The binder, a nanobody, covered a mostly helical surface of an Immunity protein 30 domain-containing protein from unclassified Oscillospiraceae. All structures and outcomes described here came from computer prediction, and none was confirmed by experiment.

Target sequence: MSLLWMEHEPEFLHLVDTAFDHCQKEQTSYFDALPKHVQRIIYRDTRYNIDFLYTAYVLNDDKIMKDYASWLLRLMKSVLKDNLPEKTEDYVFRHFEHIRQAISEVIPAEKQAALFALIDCAQAGIREGDAVFPYRKRSVFAL

Starting nanobody: DVQLQASGGGSVQAGGSLRLSCVASQNINDFQSMGWYRQVPGSQRERVALIYSYYPVYAGSVEGRFTISRDNAKNSIYLQMNNLKPEDSAVYYCRARIYTQYWGQGTQVTVSS

Co-folded model of the target and the binder:
């Protein structure tokens, strides 16, 4: 198993598409009215979230997912500031709920429990705030 | 900008077959995925079938009855729909994705009992 395998496999792309579809379904007319470059950024971010999820799964290292989610929250607070109608924490937390729902629909049952536990780790990282643990981030790229 | 033209809809009796076609304005090898969604009035669009290069994925309600395929020479994908049921009646939209998604205009499928 490798990170390059995950990015090119139909299963990875199918999970990304499924999570993204859940993201947009509540506000289909609003979402489709967004500029294409904004839609691209949201899709890219969904891909990154799932890529890090699979990295943590492959490495059996939930700290990777927690550290990533904490970093993502800090980044989103910096980029979005007060531009959302809701708290950034709630937005990012809900994004991981859409990924959880997609996992339940697309991923074989034997893998789901481990992936759900990693989503819990990500969501714990979001609740705990800005704690960043760069530990293990380099080992992901050393595969 | 990507343009998609869907066709092949129509009316058929339950148990019948239809084949939908979707022609893209560019080489379909450029897309991460293509596929079909369907929508009845008052409901959200639902996934029917997707194809990722050579790998098809189906909604449970159509598995075993529908087959998605691609023809690179014609820049087209197809949806062969067999053993149609009244529940399959909908507007069928083709979709292509690079990063953003692109939709065709839709084609109506009506299955009478």
């Amino acid at each position: 198993m490798s990170l390059l395998w995950m990015e090119h496999e139909p299963e990875f792309l199918h999970l990304v598409d499924t999570a993204f579809d859940h993201c947009q379904k509540e506000q289909t007319s609003y979402f489709d009215a967004l500029p294409k470059h904004v839609q691209r950024i949201i899709y890219r971010d969904t891909r990154y979230n799932i890529d890090f999820l699979y990295t943590a799964y492959v490495l059996n290292d939930d700290k990777i997912m927690k550290d990533y989610a904490s970093w993502l929250l800090r980044l989103m607070k910096s980029v979005l500031k007060d531009n959302l109608p809701e708290k950034t924490e709630d937005y990012v937390f809900r994004h991981f709920e859409h990924i959880r729902q997609a996992i339940s629909e697309v991923i074989p049952a034997e893998k789901q429990a481990a992936l759900f536990a990693l989503i819990d780790c990500a969501q714990a990282g979001i609740r705990e705030g800005d704690a960043v643990f760069p530990y293990r981030k380099r080992s992901v790229f050393a595969l | 900008d990507v343009q998609l033209q869907a066709s092949g809809g129509g009316s058929v009796q339950a148990g019948g077959s239809l084949r939908l076609s979707c022609v893209a304005s560019q080489n379909i090898n450029d897309f991460q995925s293509m596929g079909w969604y369907r929508q009845v009035p008052g409901s959200q669009r639902e996934r029917v079938a997707l194809i990722y290069s050579y790998y098809p994925v189906y909604a449970g309600s159509v598995e075993g009855r529908f087959t998605i395929s691609r023809d690179n020479a014609k820049n087209s994908i197809y949806l062969q729909m067999n053993n149609l049921k009244p529940e399959d009646s909908a507007v069928y939209y083709c979709r292509a994705r690079i990063y953003t998604q692109y939709w065709g205009q839709g084609t109506q499928v009506t299955v009478s009992s």

Residues were numbered sequentially along each chain, not by an antibody scheme. Each candidate was built on the best design so far, called the parent, and every mutation was in the binder.

## Candidate 1

Y55Q+Y99H replaced tyrosines in CDR2 and CDR3. Their earlier contacts were unknown, since the starting design could not be placed reliably on the target. The candidate was predicted to bind more tightly and became the parent. Gln55 lay against target Pro10, and His99 against target Arg40. Smaller, polar side chains may have fitted these sites better, though neither mutation could be credited alone.

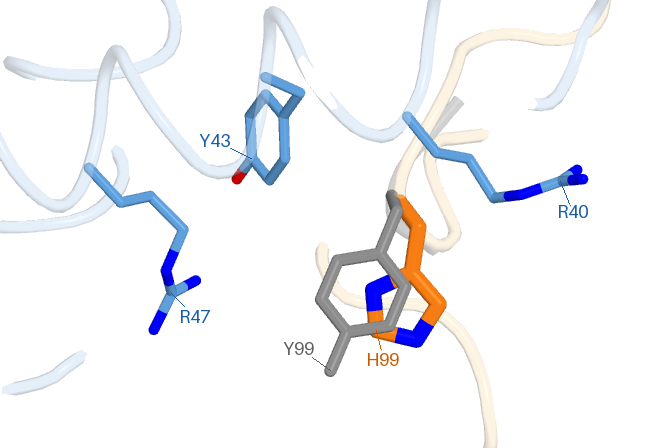
Y99H is shown with target Arg40, Tyr43 and Arg47, with the old side chain in gray, the new one in orange and target residues in blue. These views use one predicted model apiece and draw its polar contacts as dashes; a bond that most other predictions lack is treated as absent in the text.

## Candidate 2

Q32H+S53D altered CDR1 Gln32, which rested on target Tyr43, and CDR2 Ser53, which had no consistent partner. Predicted recognition of the target was far poorer than in the parent, which was kept. No dependable binding mode emerged. Asp53 may have brought an unwelcome negative charge toward target Asp17, but the contacts did not establish a cause.

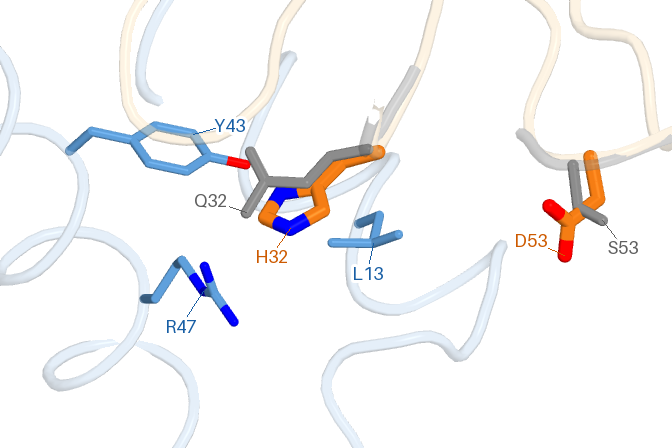
Q32H+S53D is shown with target Leu13, Tyr43 and Arg47.

## Candidate 3

Q32H+Q55Y changed Gln32, beside target Tyr43, and restored tyrosine in place of Gln55, beside target Pro10. Of the two designs, the parent was the better predicted binder and was retained. The candidate's placement was uncertain, as the starting design's had been. Both carried Tyr55, suggesting that a bulky ring suited this position poorly.

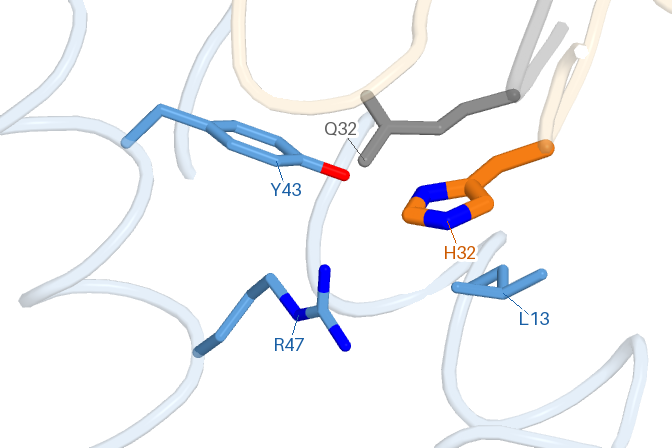
Q32H is shown with target Leu13, Tyr43 and Arg47.

## Candidate 4

Q55S+V57S shortened two CDR2 residues that lay against target Pro10 and His14, respectively. With these mutations, computed affinity fell sharply, and the parent stood. The model gave no trustworthy arrangement. Serine probably offered too little nonpolar surface to cover the proline and histidine rings.

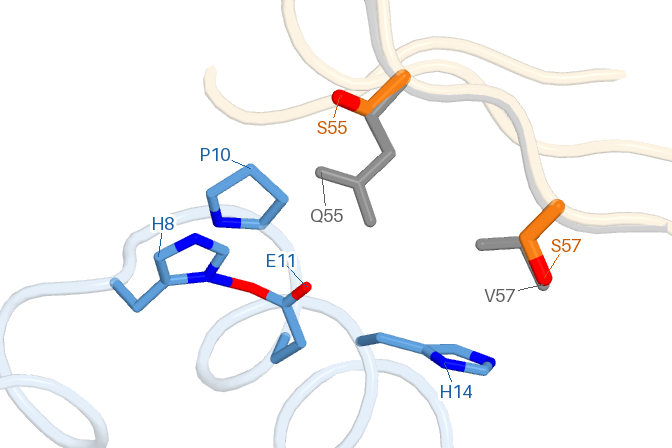
Q55S+V57S, laid onto the parent's pose, is shown with target His8, Pro10, Glu11 and His14.

## Candidate 5

Q55R+R97H replaced Gln55, next to target Pro10, and CDR3 Arg97, which formed a salt bridge with target Asp17 and leaned on Phe20 and Tyr43. Predicted binding was about on par with the parent, which stayed in place.

Arg55 kept the Pro10 contact and added packing and a salt bridge with target Glu11. His97 retained both aromatic neighbours but lost the bridge to Asp17. Elsewhere, binder Gln101 met target Phe20, while binder Tyr102 lay against target Lys36 and hydrogen-bonded to Arg40. These gains may have offset the lost charge pair.

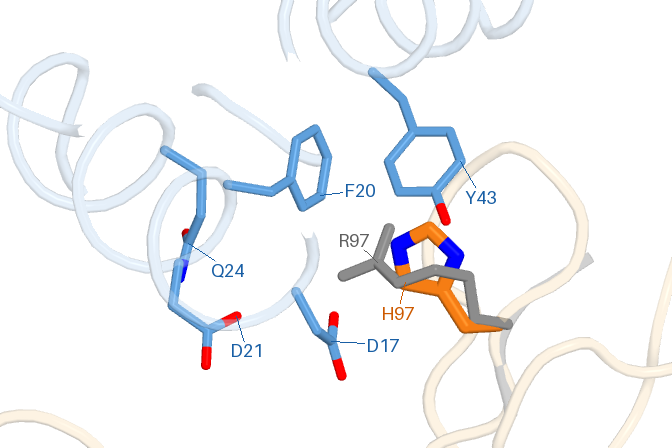
R97H is shown with target Asp17, Phe20, Asp21, Gln24 and Tyr43.

## Candidate 6

V57H+H99L changed Val57, which touched target His14, and His99, which touched target Arg40. Modelled recognition was much weaker, so the parent was unchanged. The complex could not be modelled with confidence. Histidine may have fitted poorly where the compact valine had sat, or leucine may have lacked the polarity suited to an arginine neighbour.

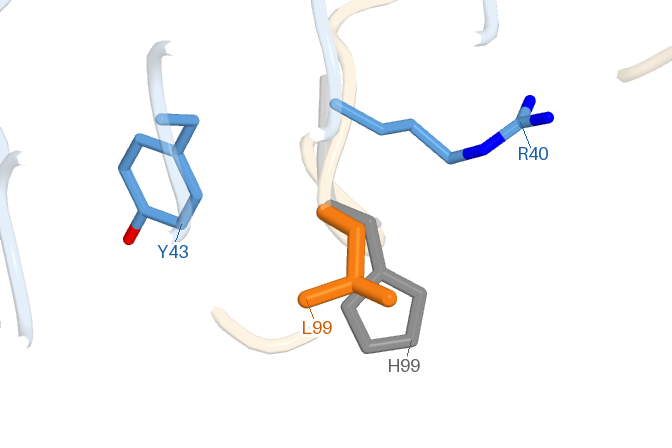
H99L is shown with target Arg40 and Tyr43.

## Candidate 7

Q32H+T100D replaced Gln32, against target Tyr43, and CDR3 Thr100, which hydrogen-bonded to target Gln39 and packed against Gln39 and Arg40. Between parent and candidate, the prediction favored the candidate, and both mutations were carried forward.

His32 contacted target Leu13 and hydrogen-bonded to Tyr43. Asp100 lay against target Lys36 and formed a salt bridge with Arg40, although binder Arg97 lost its bridge to target Asp17. An acidic residue plausibly complemented this basic patch. His32 was evidently acceptable in this setting, so its earlier partners, Asp53 and Tyr55, may have been the liabilities.

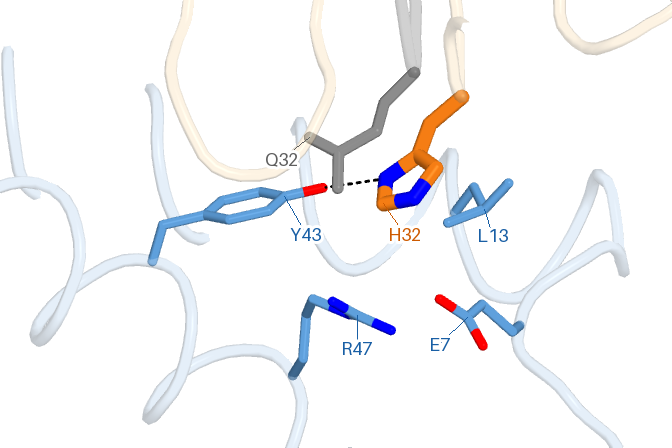
Q32H is shown with target Glu7, Leu13, Tyr43 and Arg47.

## Candidate 8

D100E+Q101F lengthened Asp100, which engaged target Lys36 and Arg40, and replaced Gln101, which only grazed target Phe20, Gln24 and Lys36. Predicted affinity dropped steeply, and the parent was kept. No credible docking was found. Because the negative charge was preserved, the longer reach of glutamate or the bulk of phenylalanine was the likelier problem.

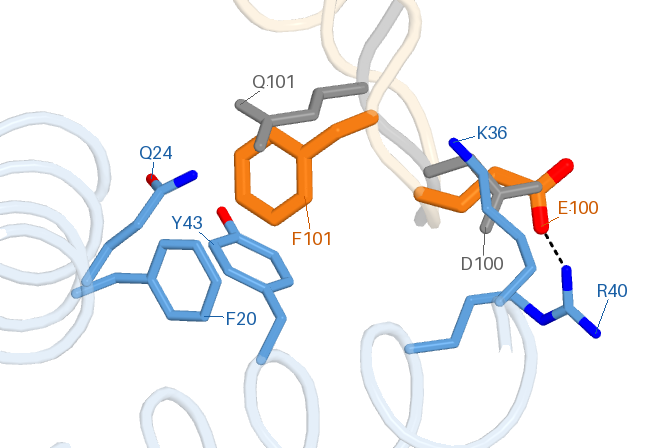
D100E+Q101F is shown with target Phe20, Gln24, Lys36, Arg40 and Tyr43.

## Candidate 9

R97E+Y102T reversed the charge of Arg97, which rested on target Tyr43, and shortened Tyr102, which brushed target Lys36. The candidate was expected to bind far more loosely and was discarded. Its position on the target was unresolved. Glu97 may have been repelled by nearby target Asp17, although a contribution from Thr102 could not be excluded.

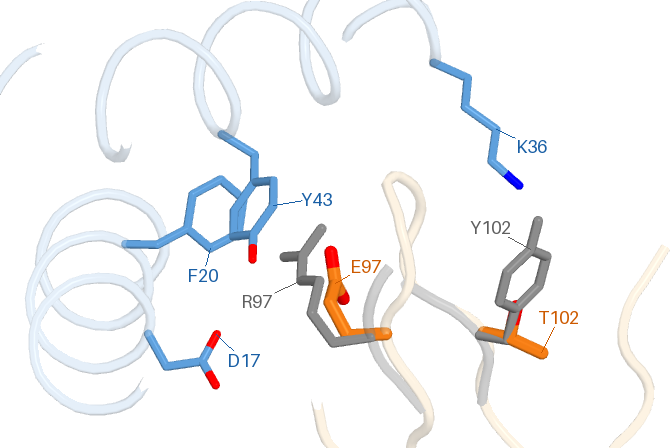
R97E+Y102T, laid onto the parent's pose, is shown with target Asp17, Phe20, Lys36 and Tyr43.

## Candidate 10

S33A+R95E altered two partners of target Asp17: CDR1 Ser33 through a hydrogen bond and CDR3 Arg95 through a salt bridge. Computed recognition was far below that of the parent, which remained. No reliable complex was obtained. Alanine lacked the hydroxyl and glutamate placed like charge near the aspartate, probably undoing both interactions.

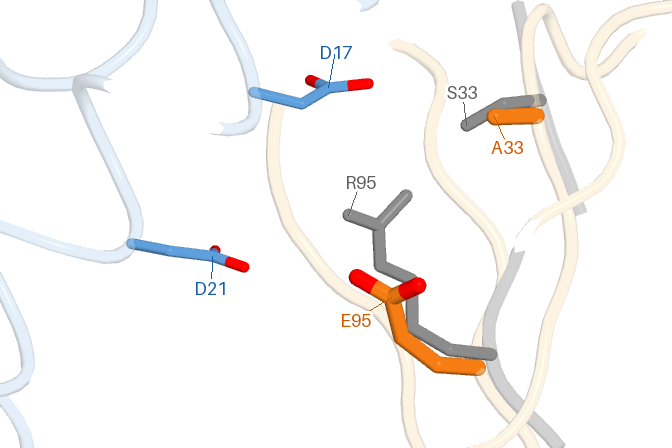
S33A+R95E is shown with target Asp17 and Asp21.

## Candidate 11

R97L+H99W put hydrophobic residues in place of Arg97, against target Tyr43, and His99, against target Arg40. The parent was the better predicted binder by a wide margin and was retained. The candidate had no well-defined orientation. Leucine may have been too nonpolar for a site near target Asp17, and tryptophan, like the original tyrosine, may have been too large at position 99.

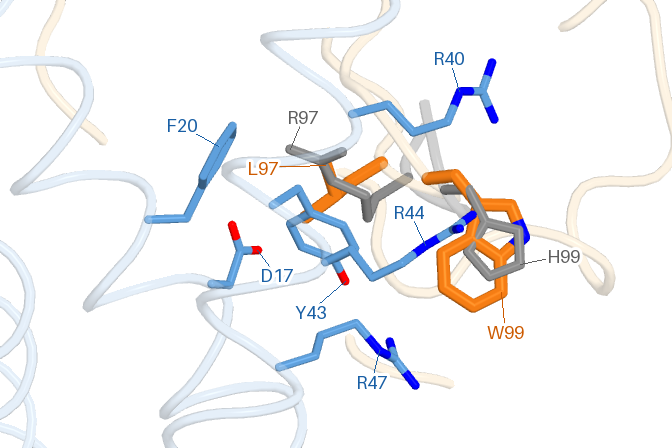
R97L+H99W is shown with target Asp17, Phe20, Arg40, Tyr43, Arg44 and Arg47.

## Candidate 12

R95L+R97S removed Arg95, the salt-bridge partner of target Asp17, and Arg97, the neighbour of target Tyr43. Modelled affinity declined greatly, leaving the parent in place. The predicted arrangement was unreliable. Losing both positive charges probably left the target's acidic patch poorly complemented, and serine offered little surface to Tyr43.

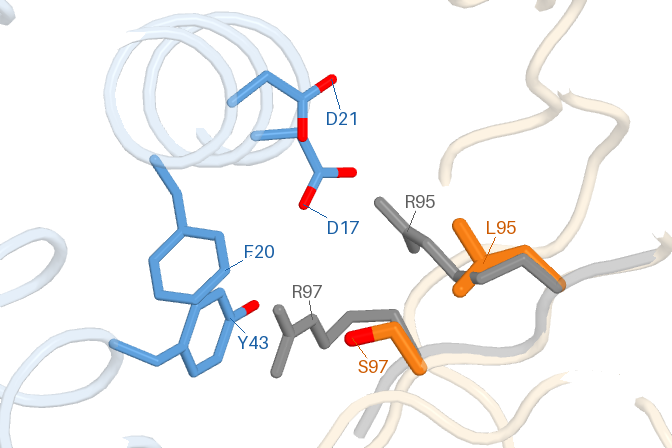
R95L+R97S, laid onto the parent's pose, is shown with target Asp17, Phe20, Asp21 and Tyr43.

## Candidate 13

L50K+Q55F changed CDR2 Leu50, in marginal contact with target Asp17, and Gln55, against target Pro10. Binding was predicted to be much looser, and the candidate was dropped. It could not be positioned with any certainty. Lysine might have paired with Asp17, but no benefit was apparent, while phenylalanine fitted the pattern of aromatic rings faring poorly at position 55.

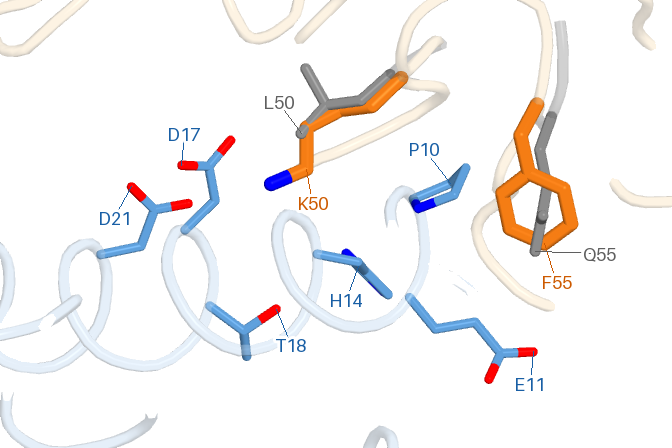
L50K+Q55F is shown with target Pro10, Glu11, His14, Asp17, Thr18 and Asp21.

## Candidate 14

Y52M+R97Q replaced CDR2 Tyr52, which spanned target Pro10, Leu13, His14 and Asp17 and hydrogen-bonded to Asp17, together with Arg97, beside target Tyr43. Predicted recognition was far poorer, so the parent was kept. No convincing binding mode remained. Methionine lacked both the flat ring and the hydroxyl of tyrosine, a plausible cause, though the change at position 97 may also have mattered.

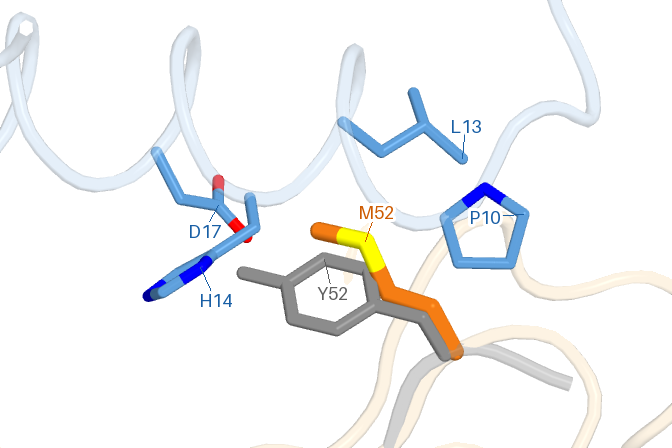
Y52M, laid onto the parent's pose, is shown with target Pro10, Leu13, His14 and Asp17.

## Candidate 15

N29S+I98T changed CDR1 Asn29, which made no lasting contact, and CDR3 Ile98, which only skimmed target Tyr43. Of the two designs, the candidate was predicted to bind better and became the parent.

Ser29 likewise had no steady partner, and Thr98 remained at the fringe of Tyr43, so their own contacts did not explain the gain. However, binder His32 now packed against target Tyr43, and binder Arg97 regained its salt bridge with target Asp17. The mutations may have acted indirectly by adjusting the loops.

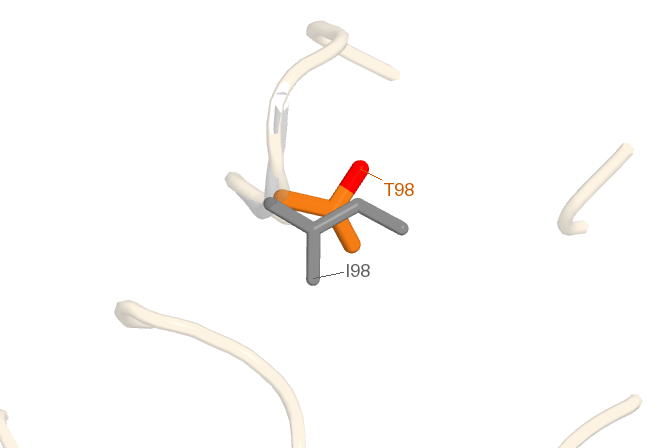
I98T is shown with no target residue close enough to be drawn.

## Candidate 16

S33F+Y52W enlarged Ser33 and Tyr52, both hydrogen-bonded to target Asp17, with Tyr52 also covering Pro10, Leu13 and His14. Expected affinity fell sharply, and the parent was retained. The model could not settle on a complex. Both hydroxyls were lost, and the larger rings probably crowded the surroundings of Asp17.

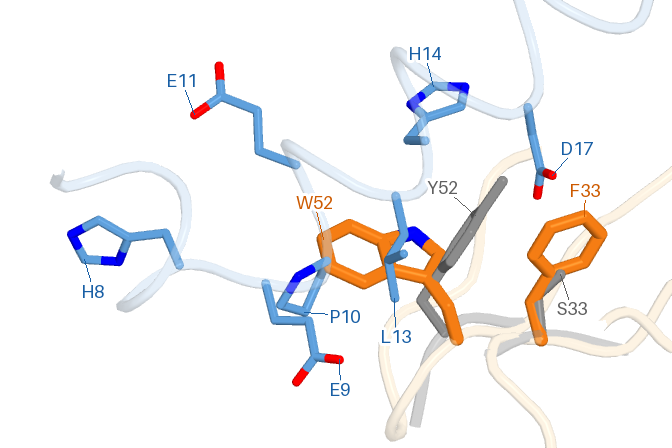
S33F+Y52W, laid onto the parent's pose, is shown with target His8, Glu9, Pro10, Glu11, Leu13, His14 and Asp17.

## Final design and target preferences

The best design was candidate 15, carrying N29S+Q32H+Y55Q+I98T+Y99H+T100D. It was predicted to bind far better than the starting nanobody, with moderate confidence in the modelled interface.

Final sequence: DVQLQASGGGSVQAGGSLRLSCVASQNISDFHSMGWYRQVPGSQRERVALIYSYQPVYAGSVEGRFTISRDNAKNSIYLQMNNLKPEDSAVYYCRARTHDQYWGQGTQVTVSS

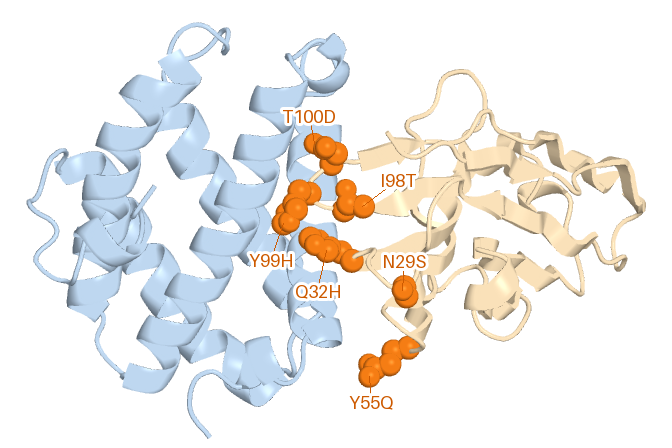
The final complex is shown with the target in pale blue, the binder in pale orange and the side chains that differ from the start as orange spheres.

The predictions favored surrounding target Asp17 with hydroxyls from binder Ser33 and Tyr52 and positive charges from Arg95 and Arg97, although histidine was tolerated at 97 alongside Arg55. The binder's framework, never mutated, extended this polar network. Its Arg47 formed a salt bridge with target Asp21 and hydrogen bonds to Thr18 and the Asp17 backbone, its Tyr37 bonded to Asp21, and its Gln44 bonded to the Lys25 backbone.

Over target Pro10, Leu13 and His14, the predictions favored tyrosine at binder position 52, a long polar residue such as glutamine or arginine at 55, and compact valine at 57. Binder His32 suited target Leu13 and Tyr43. The basic patch was best matched by binder Asp100, paired with target Arg40, and His99, which lay against Arg40 and hydrogen-bonded to target Arg47. Binder Gln101 added a hydrogen bond to target Gln24.

The predictions disfavored acidic residues or lost hydrogen-bond donors near target Asp17, aromatic rings at binder position 55, serines at 55 and 57, and large hydrophobic residues at 33, 99 and 101. Because every mutation was tested in a pair, these individual preferences remained inferences.